# Mutating a minibinder against glutaredoxin-2

The target was mitochondrial glutaredoxin-2 from Lophotrochozoa, possibly a single domain of it: MNSLRTLVKCTGSSLLRVSQRNIMGSLFSSDTGSSNPELEQFVKEKINGNCVMVFSKTTCGFCRMAKETLNNAGATYEALEINNRPDAYEIQSILGKMTGSTTVPRVFINGKCIGGGSETKSLHNAGKLIPMIEDCGIKASL

The starting design was a 69-residue minibinder: SLSEEFLRELRDFFRENGAEKKQDEIIEFLEEFEDDDDEEFYEEFFRFYLTKRQARKLMRMVRRYRARR

A model of the two together, with the target as the first chain:
């Protein structure tokens, strides 16, 4: 089945294959009160400051697939590689609260999460990815 | 979805090539993109986890499986 399971990539494990996908976020959540508001703001600024934003690990095949798909669509994307950051787990937790998934890649277009690598590829195959990118326009060009 | 026979062939392939730790990602990819016939796309994904020789062998296994279906 290609539903929510397709959002689970490259963090090594499908922690759960059940409808209770938010359980991991809740179990690890010290974030109810925004325990690291500076990091949360940083993540939001990355998402909102770029037409296409990818949270990624260099060791992740689905992350590479997402980036290659975006390149094939002609996108200029910003990527944050988190695998060498000491706050990588916390960034993934923030993303999990925002999107429902803690896995990488997490891909955002125009501030909206489109999913991971599988969803990015599927949107491109359906002819929907390029229009989403073009809808951003060149707002940041000043 | 992939057949049980093919899943067994895949697990044997990963065991024989010392790649058991990579099998979950590759199996998930094959299930997600079962209907995609872009072989270059497949091989590029395999090469992230496997050597060139291993990726080509896996691609041949996929071709045979598709022909049997």
């Amino acid at each position: 089945m290609n539903s929510l399971r397709t959002l689970v990539k490259c963090t090594g494990s499908s922690l759960l294959r059940v409808s209770q996908r938010n359980i991991m976020g809740s179990l690890f959540s010290s974030d109810t009160g925004s325990s690291n508001p500076e990091l949360e703001q940083f993540v939001k600024e990355k998402i909102n400051g770029n037409c296409v934003m990818v949270f990624s690990k260099t060791t992740c095949g689905f992350c590479r697939m997402a980036k290659e798909t975006l390149n094939n669509a002609g996108a200029t994307y910003e990527a944050l590689e988190i695998n060498n950051r000491p706050d990588a787990y916390e960034i993934q937790s923030i993303l999990g609260k925002m999107t429902g998934s803690t896995t990488v890649p997490r891909v955002f277009i125009n501030g909206k999460c489109i999913g991971g690598g599988s969803e990015t590829k599927s949107l491109h195959n359906a002819g929907k990815l390029i229009p989403m990118i073009e809808d951003c326009g060149i707002k940041a060009s000043l | 979805s992939l057949s049980e026979e093919f899943l067994r062939e895949l697990r044997d392939f990963f065991r024989e090539n010392g790649a058991e730790k990579k099998q979950d990602e590759i199996i998930e990819f094959l299930e997600e993109f079962e209907d995609d016939d872009d072989e270059e796309f497949y091989e590029e994904f395999f090469r992230f986890y496997l050597t060139k020789r291993q990726a080509r062998k896996l691609m041949r296994m996929v071709r045979r499986y598709r022909a049997r279906r």

The site on the target comprised the loop residues Thr58, Thr59 and Cys60, the adjoining helical residues Gly61, Phe62, Arg64, Met65 and Glu68, and a separate helical stretch bearing Ser118, Glu119, Lys121, Ser122 and Asn125. The binder faced it with helices 2 and 3. All structures and binding effects described here were computed, and none was measured in an experiment.

## Round 1: Glu25→Ser/Phe29→Tyr/Glu31→Pro

On binder helix 2, Glu25 grazed target Phe62, Phe29 packed against target Phe62 and Met65, and Glu31 formed a salt bridge with target Arg5. In simulations of the complex, the variant was predicted to bind less favorably than the starting design.

It had no reliable pose, so its contacts were unknown. Proline cannot form that salt bridge and tends to disrupt helices, but any of the mutations could have contributed.

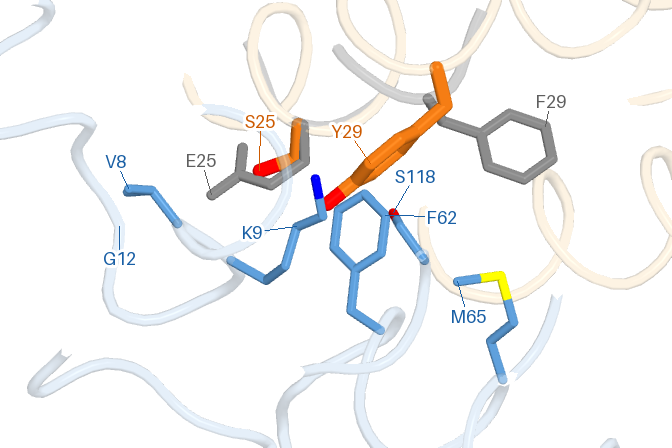
Phe29→Tyr and Glu25→Ser overlaid on the earlier pose, with old side chains gray, new ones orange, and target residues, including Phe62 and Met65, blue. Each close-up shows one of several predicted models, with close polar atoms joined by dashes; the text goes by what most predictions agree on, which may be fewer bonds.

## Round 2: Glu28→Phe/Phe41→Leu/Tyr49→His

Binder Glu28, on helix 2, brushed target Arg5 and Val8. On helix 3, Phe41 lay against target Met65 and Lys121, while Tyr49 packed on target Gly61 and hydrogen-bonded to its backbone. Following these mutations, the target was predicted to be bound worse than by the starting design.

The variant's placement was uncertain. Leucine and histidine are smaller than the residues they replaced and may have left gaps.

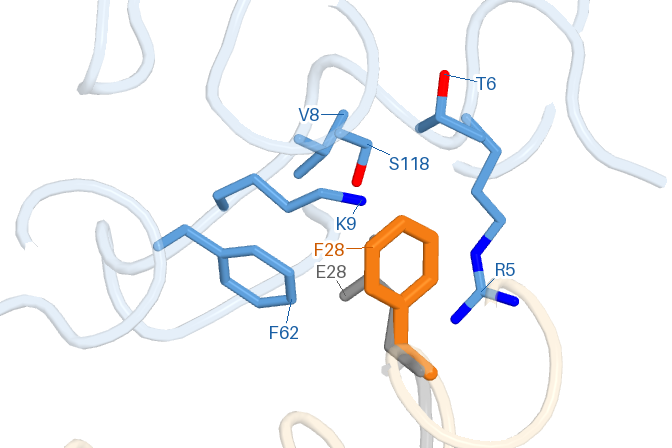
Glu28→Phe overlaid on the earlier pose, near target Arg5, Val8 and Phe62.

## Round 3: Glu25→Met/Glu28→Ile/Glu32→His/Phe33→Arg

Along binder helix 2, Glu25 and Glu28 made only glancing contacts, Glu32 rested on target Ser118, and Phe33 packed against target Met65, Ser118 and Lys121. In comparison to the starting design, this binder showed a predicted loss of affinity.

No dependable pose emerged. Arginine would bring positive charge toward target Lys121, a plausible liability that was not tested alone.

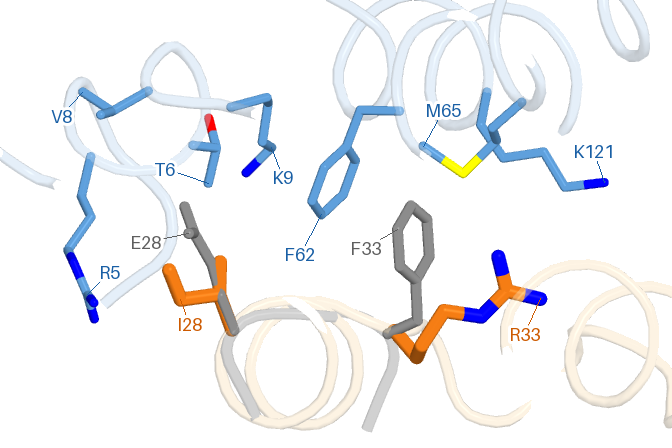
Phe33→Arg and Glu28→Ile overlaid on the earlier pose, with target Arg5, Met65 and Lys121.

## Round 4: Phe41→Met

This mutation replaced only the helix 3 ring that lay on target Met65 and Lys121. With it made, modelled recognition of the target deteriorated.

The binder could not be placed with confidence. Methionine is hydrophobic but flexible, so this position probably benefited from a broad, rigid ring.

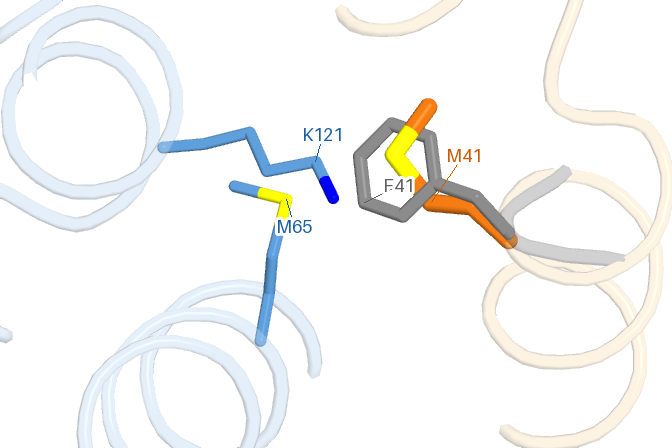
Phe41→Met overlaid on the earlier pose, beside target Met65 and Lys121.

## Round 5: Glu25→Lys

This reversed the charge of a helix 2 residue that only skimmed target Phe62. The computed effect on binding, judged against the starting design, was a reduction.

There was no trustworthy pose, and so light an original contact did not explain the loss.

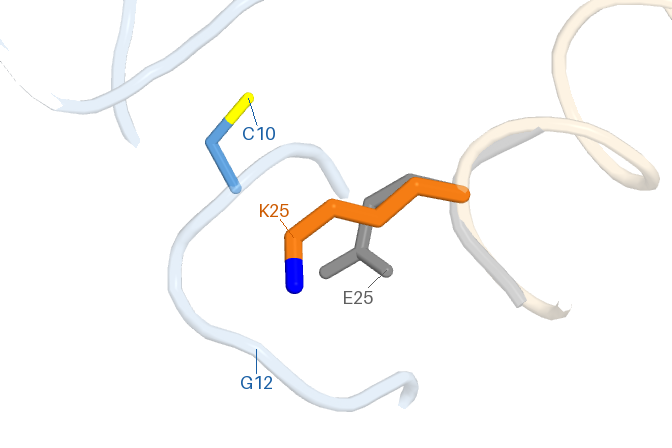
Glu25→Lys overlaid on the earlier pose, with target Cys10 and Gly12.

## Round 6: Asp36→Ser/Glu44→Asp/Phe48→Leu

Asp36, in a binder loop, grazed target Asn125. On helix 3, Glu44 sat close to the like charge of target Glu68, and Phe48 covered target Thr59, Cys60, Gly61 and Arg64. Predicted binding after these mutations was weaker.

The pose was unresolved. Aspartate kept the negative charge at position 44, and leucine offered less surface at 48, though neither effect was isolated.

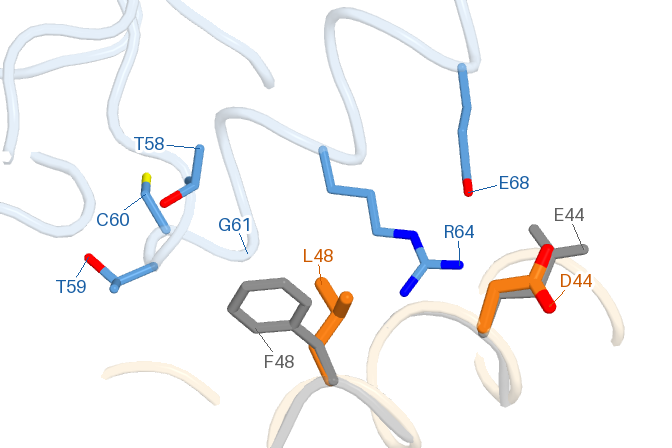
Phe48→Leu and Glu44→Asp overlaid on the earlier pose, with target Cys60, Arg64 and Glu68.

## Round 7: Glu32→Asn/Phe45→Tyr/Tyr49→Asn

Binder Glu32 touched target Ser118. On helix 3, Phe45 packed against target Gly61 and Phe62, and Tyr49 also met Gly61. In the modelled complex, the variant was expected to bind less favorably than the starting design.

No convincing arrangement was found. An added hydroxyl at 45 may have been hard to accommodate, or Asn49 may have been too short to reach the target backbone.

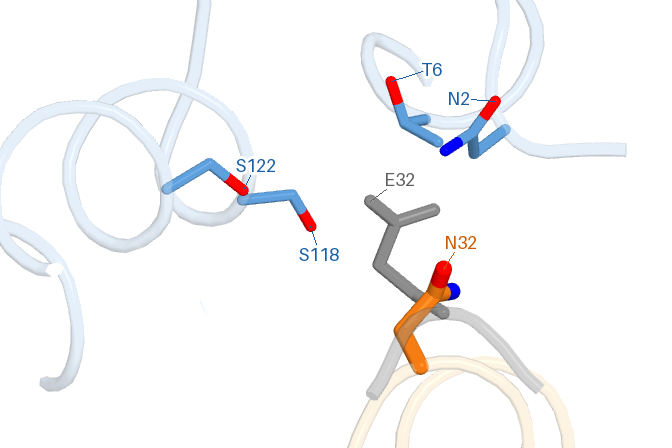
Glu32→Asn overlaid on the earlier pose, near target Ser118 and Ser122.

## Round 8: Tyr49→Phe

Binder Tyr49 both packed on target Gly61 and hydrogen-bonded to its backbone, and phenylalanine differs only in lacking the hydroxyl. Following this mutation, the target was predicted to be bound worse than by the starting design.

Although the new pose was uncertain, the result suggested that the hydrogen bond mattered and a ring alone was insufficient.

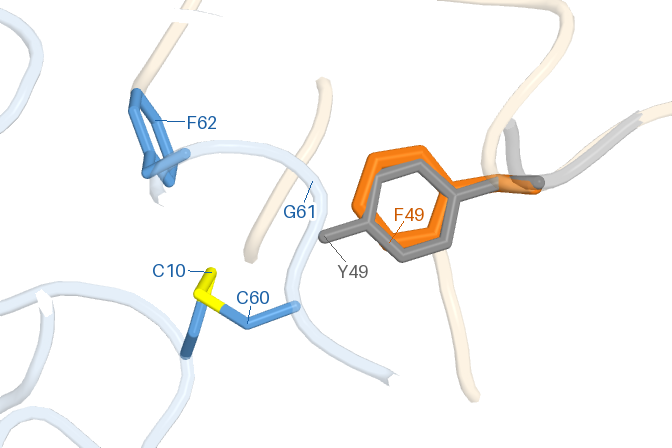
Tyr49→Phe overlaid on the earlier pose, beside target Cys60, Gly61 and Phe62.

## Round 9: Phe45→Met

Binder Phe45 lay over target Gly61 and Phe62. In comparison to the starting design, which was still the best design so far, the methionine variant showed a loss of computed affinity.

It lacked a well-defined pose. Glycine leaves backbone exposed, and a flat ring probably covered that surface and the neighboring target ring better than a flexible chain could.

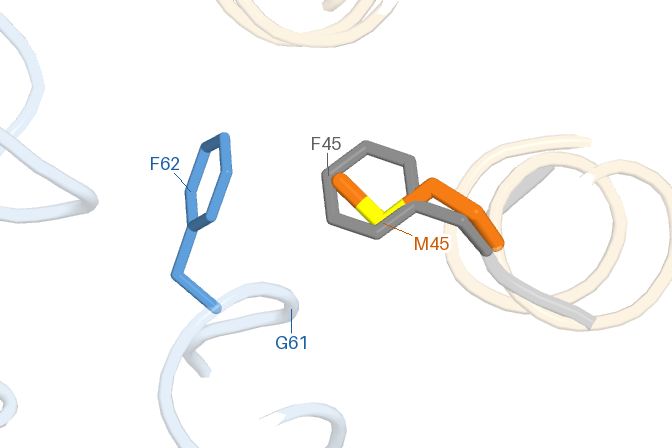
Phe45→Met overlaid on the earlier pose, against target Gly61 and Phe62.

## Round 10: Glu28→Gln/Glu32→Phe/Glu44→Ser/Lys57→Arg

Binder Glu28 brushed target Arg5 and Val8, Glu32 rested on target Ser118, and Glu44 lay near target Glu68. Lys57, on helix 4, had no steady target contact. With these mutations made, predicted recognition improved greatly, and the variant became the best design so far.

Gln28 packed against target Thr6 and Phe62, Phe32 packed on target Ser118, and the backbone of Ser44 hydrogen-bonded to target Arg64. Arg57 made no lasting contact. Relief of repulsion near Glu68 and a larger nonpolar surface at 32 were plausible causes, but no mutation could be credited individually.

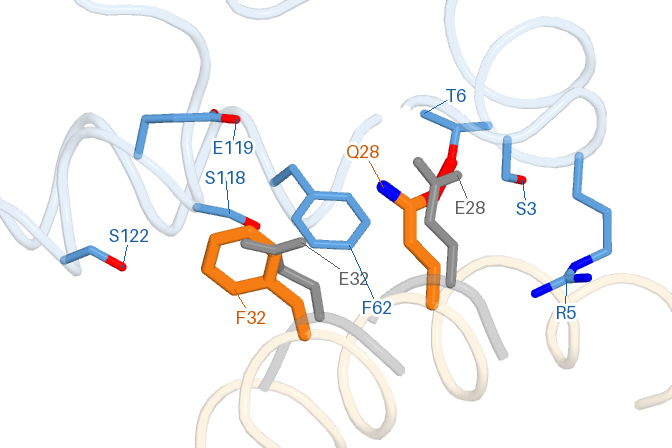
Glu28→Gln and Glu32→Phe, with target Thr6, Phe62, Ser118 and Ser122.

## Round 11: Lys21→Gln

Lys21, on binder helix 2, made no steady contact with the target. The modelled effect on binding, judged against the round 10 design, was an improvement, and the mutation was carried forward.

Gln21 had no persistent partner either, so contacts did not explain the gain. Removing a positive charge may have acted indirectly.

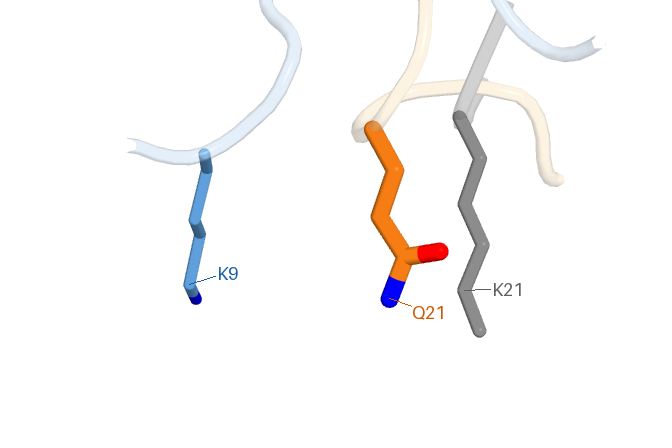
Lys21→Gln, with target Lys9.

## Round 12: Gln28→Glu/Glu40→Arg/Glu43→Tyr

In the round 11 design, binder Gln28 packed against target Leu15 and Phe62, while Glu40 and Glu43 on helix 3 had no steady target partners. Predicted binding after these mutations was stronger, making this the best design so far.

The restored Glu28 kept the Phe62 contact but not the one with Leu15, and neither Arg40 nor Tyr43 engaged the target consistently. The contacts offered no clear explanation, although reduced crowding of negative charge on helix 3 might have helped.

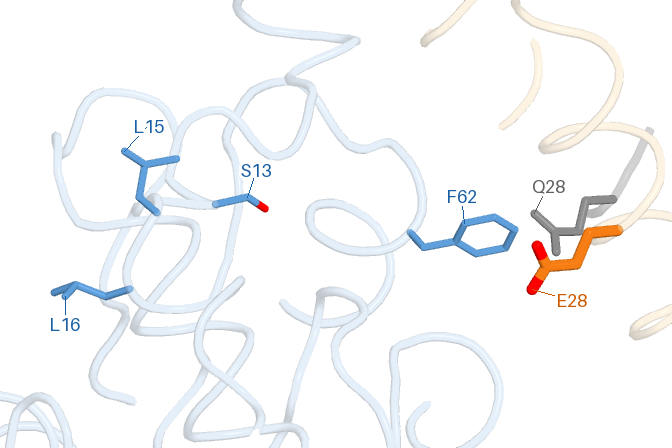
Gln28→Glu, with target Leu15, Leu16 and Phe62.

## Round 13: Phe33→Met

Binder Phe33 spanned target Met65, Ser118 and Lys121. In simulations, the methionine variant was predicted to bind far less favorably than the best design so far.

No reliable pose was obtained. A slimmer, more flexible side chain probably could not bridge the two helical parts of the site as the ring had.

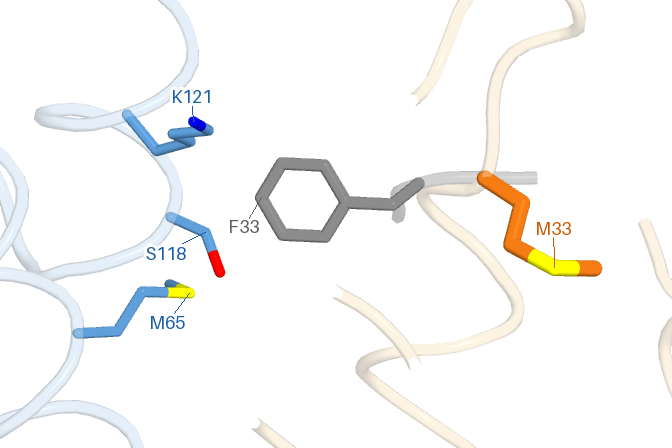
Phe33→Met overlaid on the earlier pose, among target Met65, Ser118 and Lys121.

## Round 14: Phe48→Val

Binder Phe48 covered target Thr59, Cys60, Gly61 and Arg64. Following its mutation to valine, the target was predicted to be bound much worse than by the best design so far.

Val48 touched the same residues, but the binder shifted. Its Phe41 gained contact with target Glu68 and its Ser44 formed a new hydrogen bond to target Arg64, while Glu25 lost target Phe62 and Phe33 lost target Ser118. Seating the smaller side chain may have drawn helix 2 out of position.

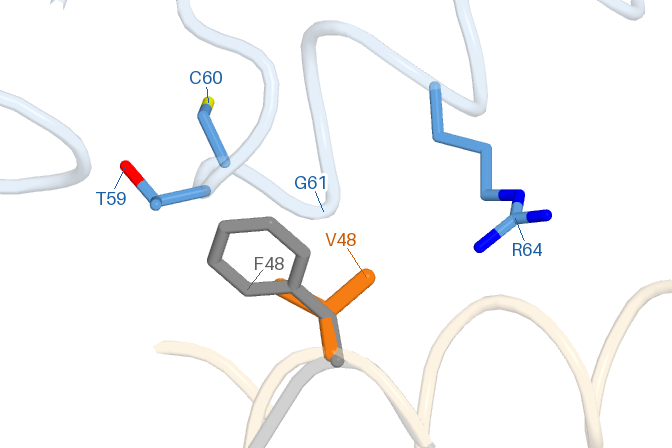
Phe48→Val, with the old binder overlaid on the new pose, near target Thr59, Cys60, Gly61 and Arg64.

## Round 15: Ser44→Val

Binder Ser44 hydrogen-bonded through its backbone to target Arg64. In comparison to the best design so far, the valine variant showed a large loss of predicted affinity.

Its pose was uncertain. Valine retains the backbone groups, so its branched, nonpolar side chain may instead have fitted poorly beside the target's charged Arg64 and Glu68.

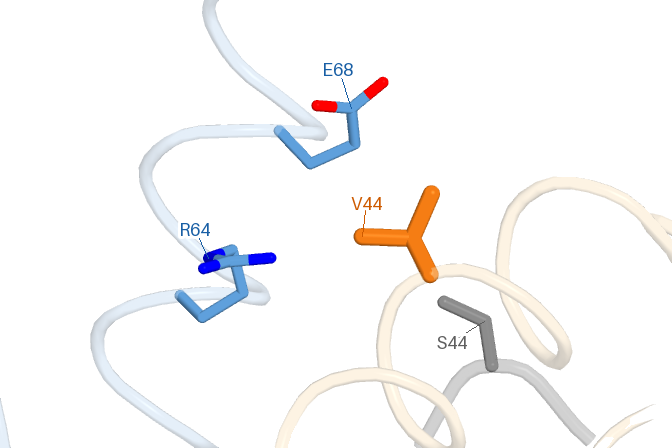
Ser44→Val, with target Arg64 and Glu68.

## Round 16: Glu28→Phe/Phe33→Trp/Phe41→Tyr/Tyr49→Val

Binder Glu28 touched target Phe62, Phe33 and Phe41 shared target Met65 and Lys121, and Tyr49 hydrogen-bonded to target Gly61. With these mutations made, computed recognition deteriorated sharply relative to the best design so far.

The variant could not be positioned reliably. Valine lacks the hydroxyl implicated in round 8, and the larger rings may have crowded the interface, but these effects could not be separated.

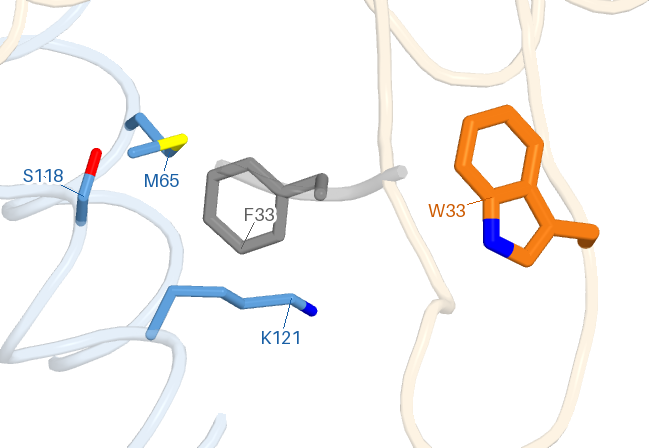
Phe33→Trp overlaid on the earlier pose, among target Met65, Ser118 and Lys121.

## The resulting design

The best design overall came from round 12: SLSEEFLRELRDFFRENGAEQKQDEIIEFLEFFEDDDDERFYYSFFRFYLTKRQARRLMRMVRRYRARR

It carried Lys21→Gln/Glu32→Phe/Glu40→Arg/Glu43→Tyr/Glu44→Ser/Lys57→Arg. Its interface was modelled with confidence, and its predicted binding was far better than that of the starting design.

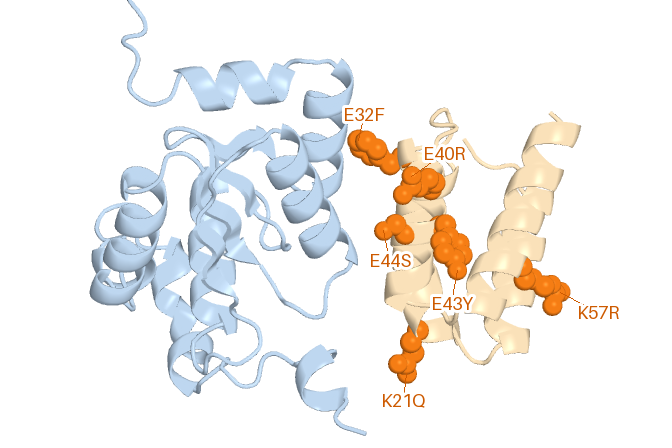
The whole final complex, with the target pale blue, the binder pale orange, and side chains that differ from the start as orange spheres.

## What this target wants from a binder

The predictions favored an aromatic face on binder helices 2 and 3. Phe33 and Phe41 covered target Met65 and Lys121, Phe45 lay on target Gly61 and Phe62, and Phe48 spanned target Thr59 to Gly61 and Arg64. Single mutations supported keeping each of these rings, along with the Tyr49 hydroxyl that appeared to anchor the binder to the Gly61 backbone. Phe29, on target Phe62 and Met65, and Phe32, on target Ser118 and Ser122, completed the face, though neither was tested alone.

Near target Arg64 and Glu68, the models favored small, neutral, polar serine at binder position 44. The best design also kept glutamates at 25 and 28 against target Phe62, and glutamine was preferred to lysine at 21 despite making no steady contact.

The predictions argued against replacing the interface rings with methionine or smaller aliphatic residues, removing the hydroxyl at 49, and placing lysine at 25 or valine at 44. Less certainly, they also disfavored a negative charge facing target Glu68.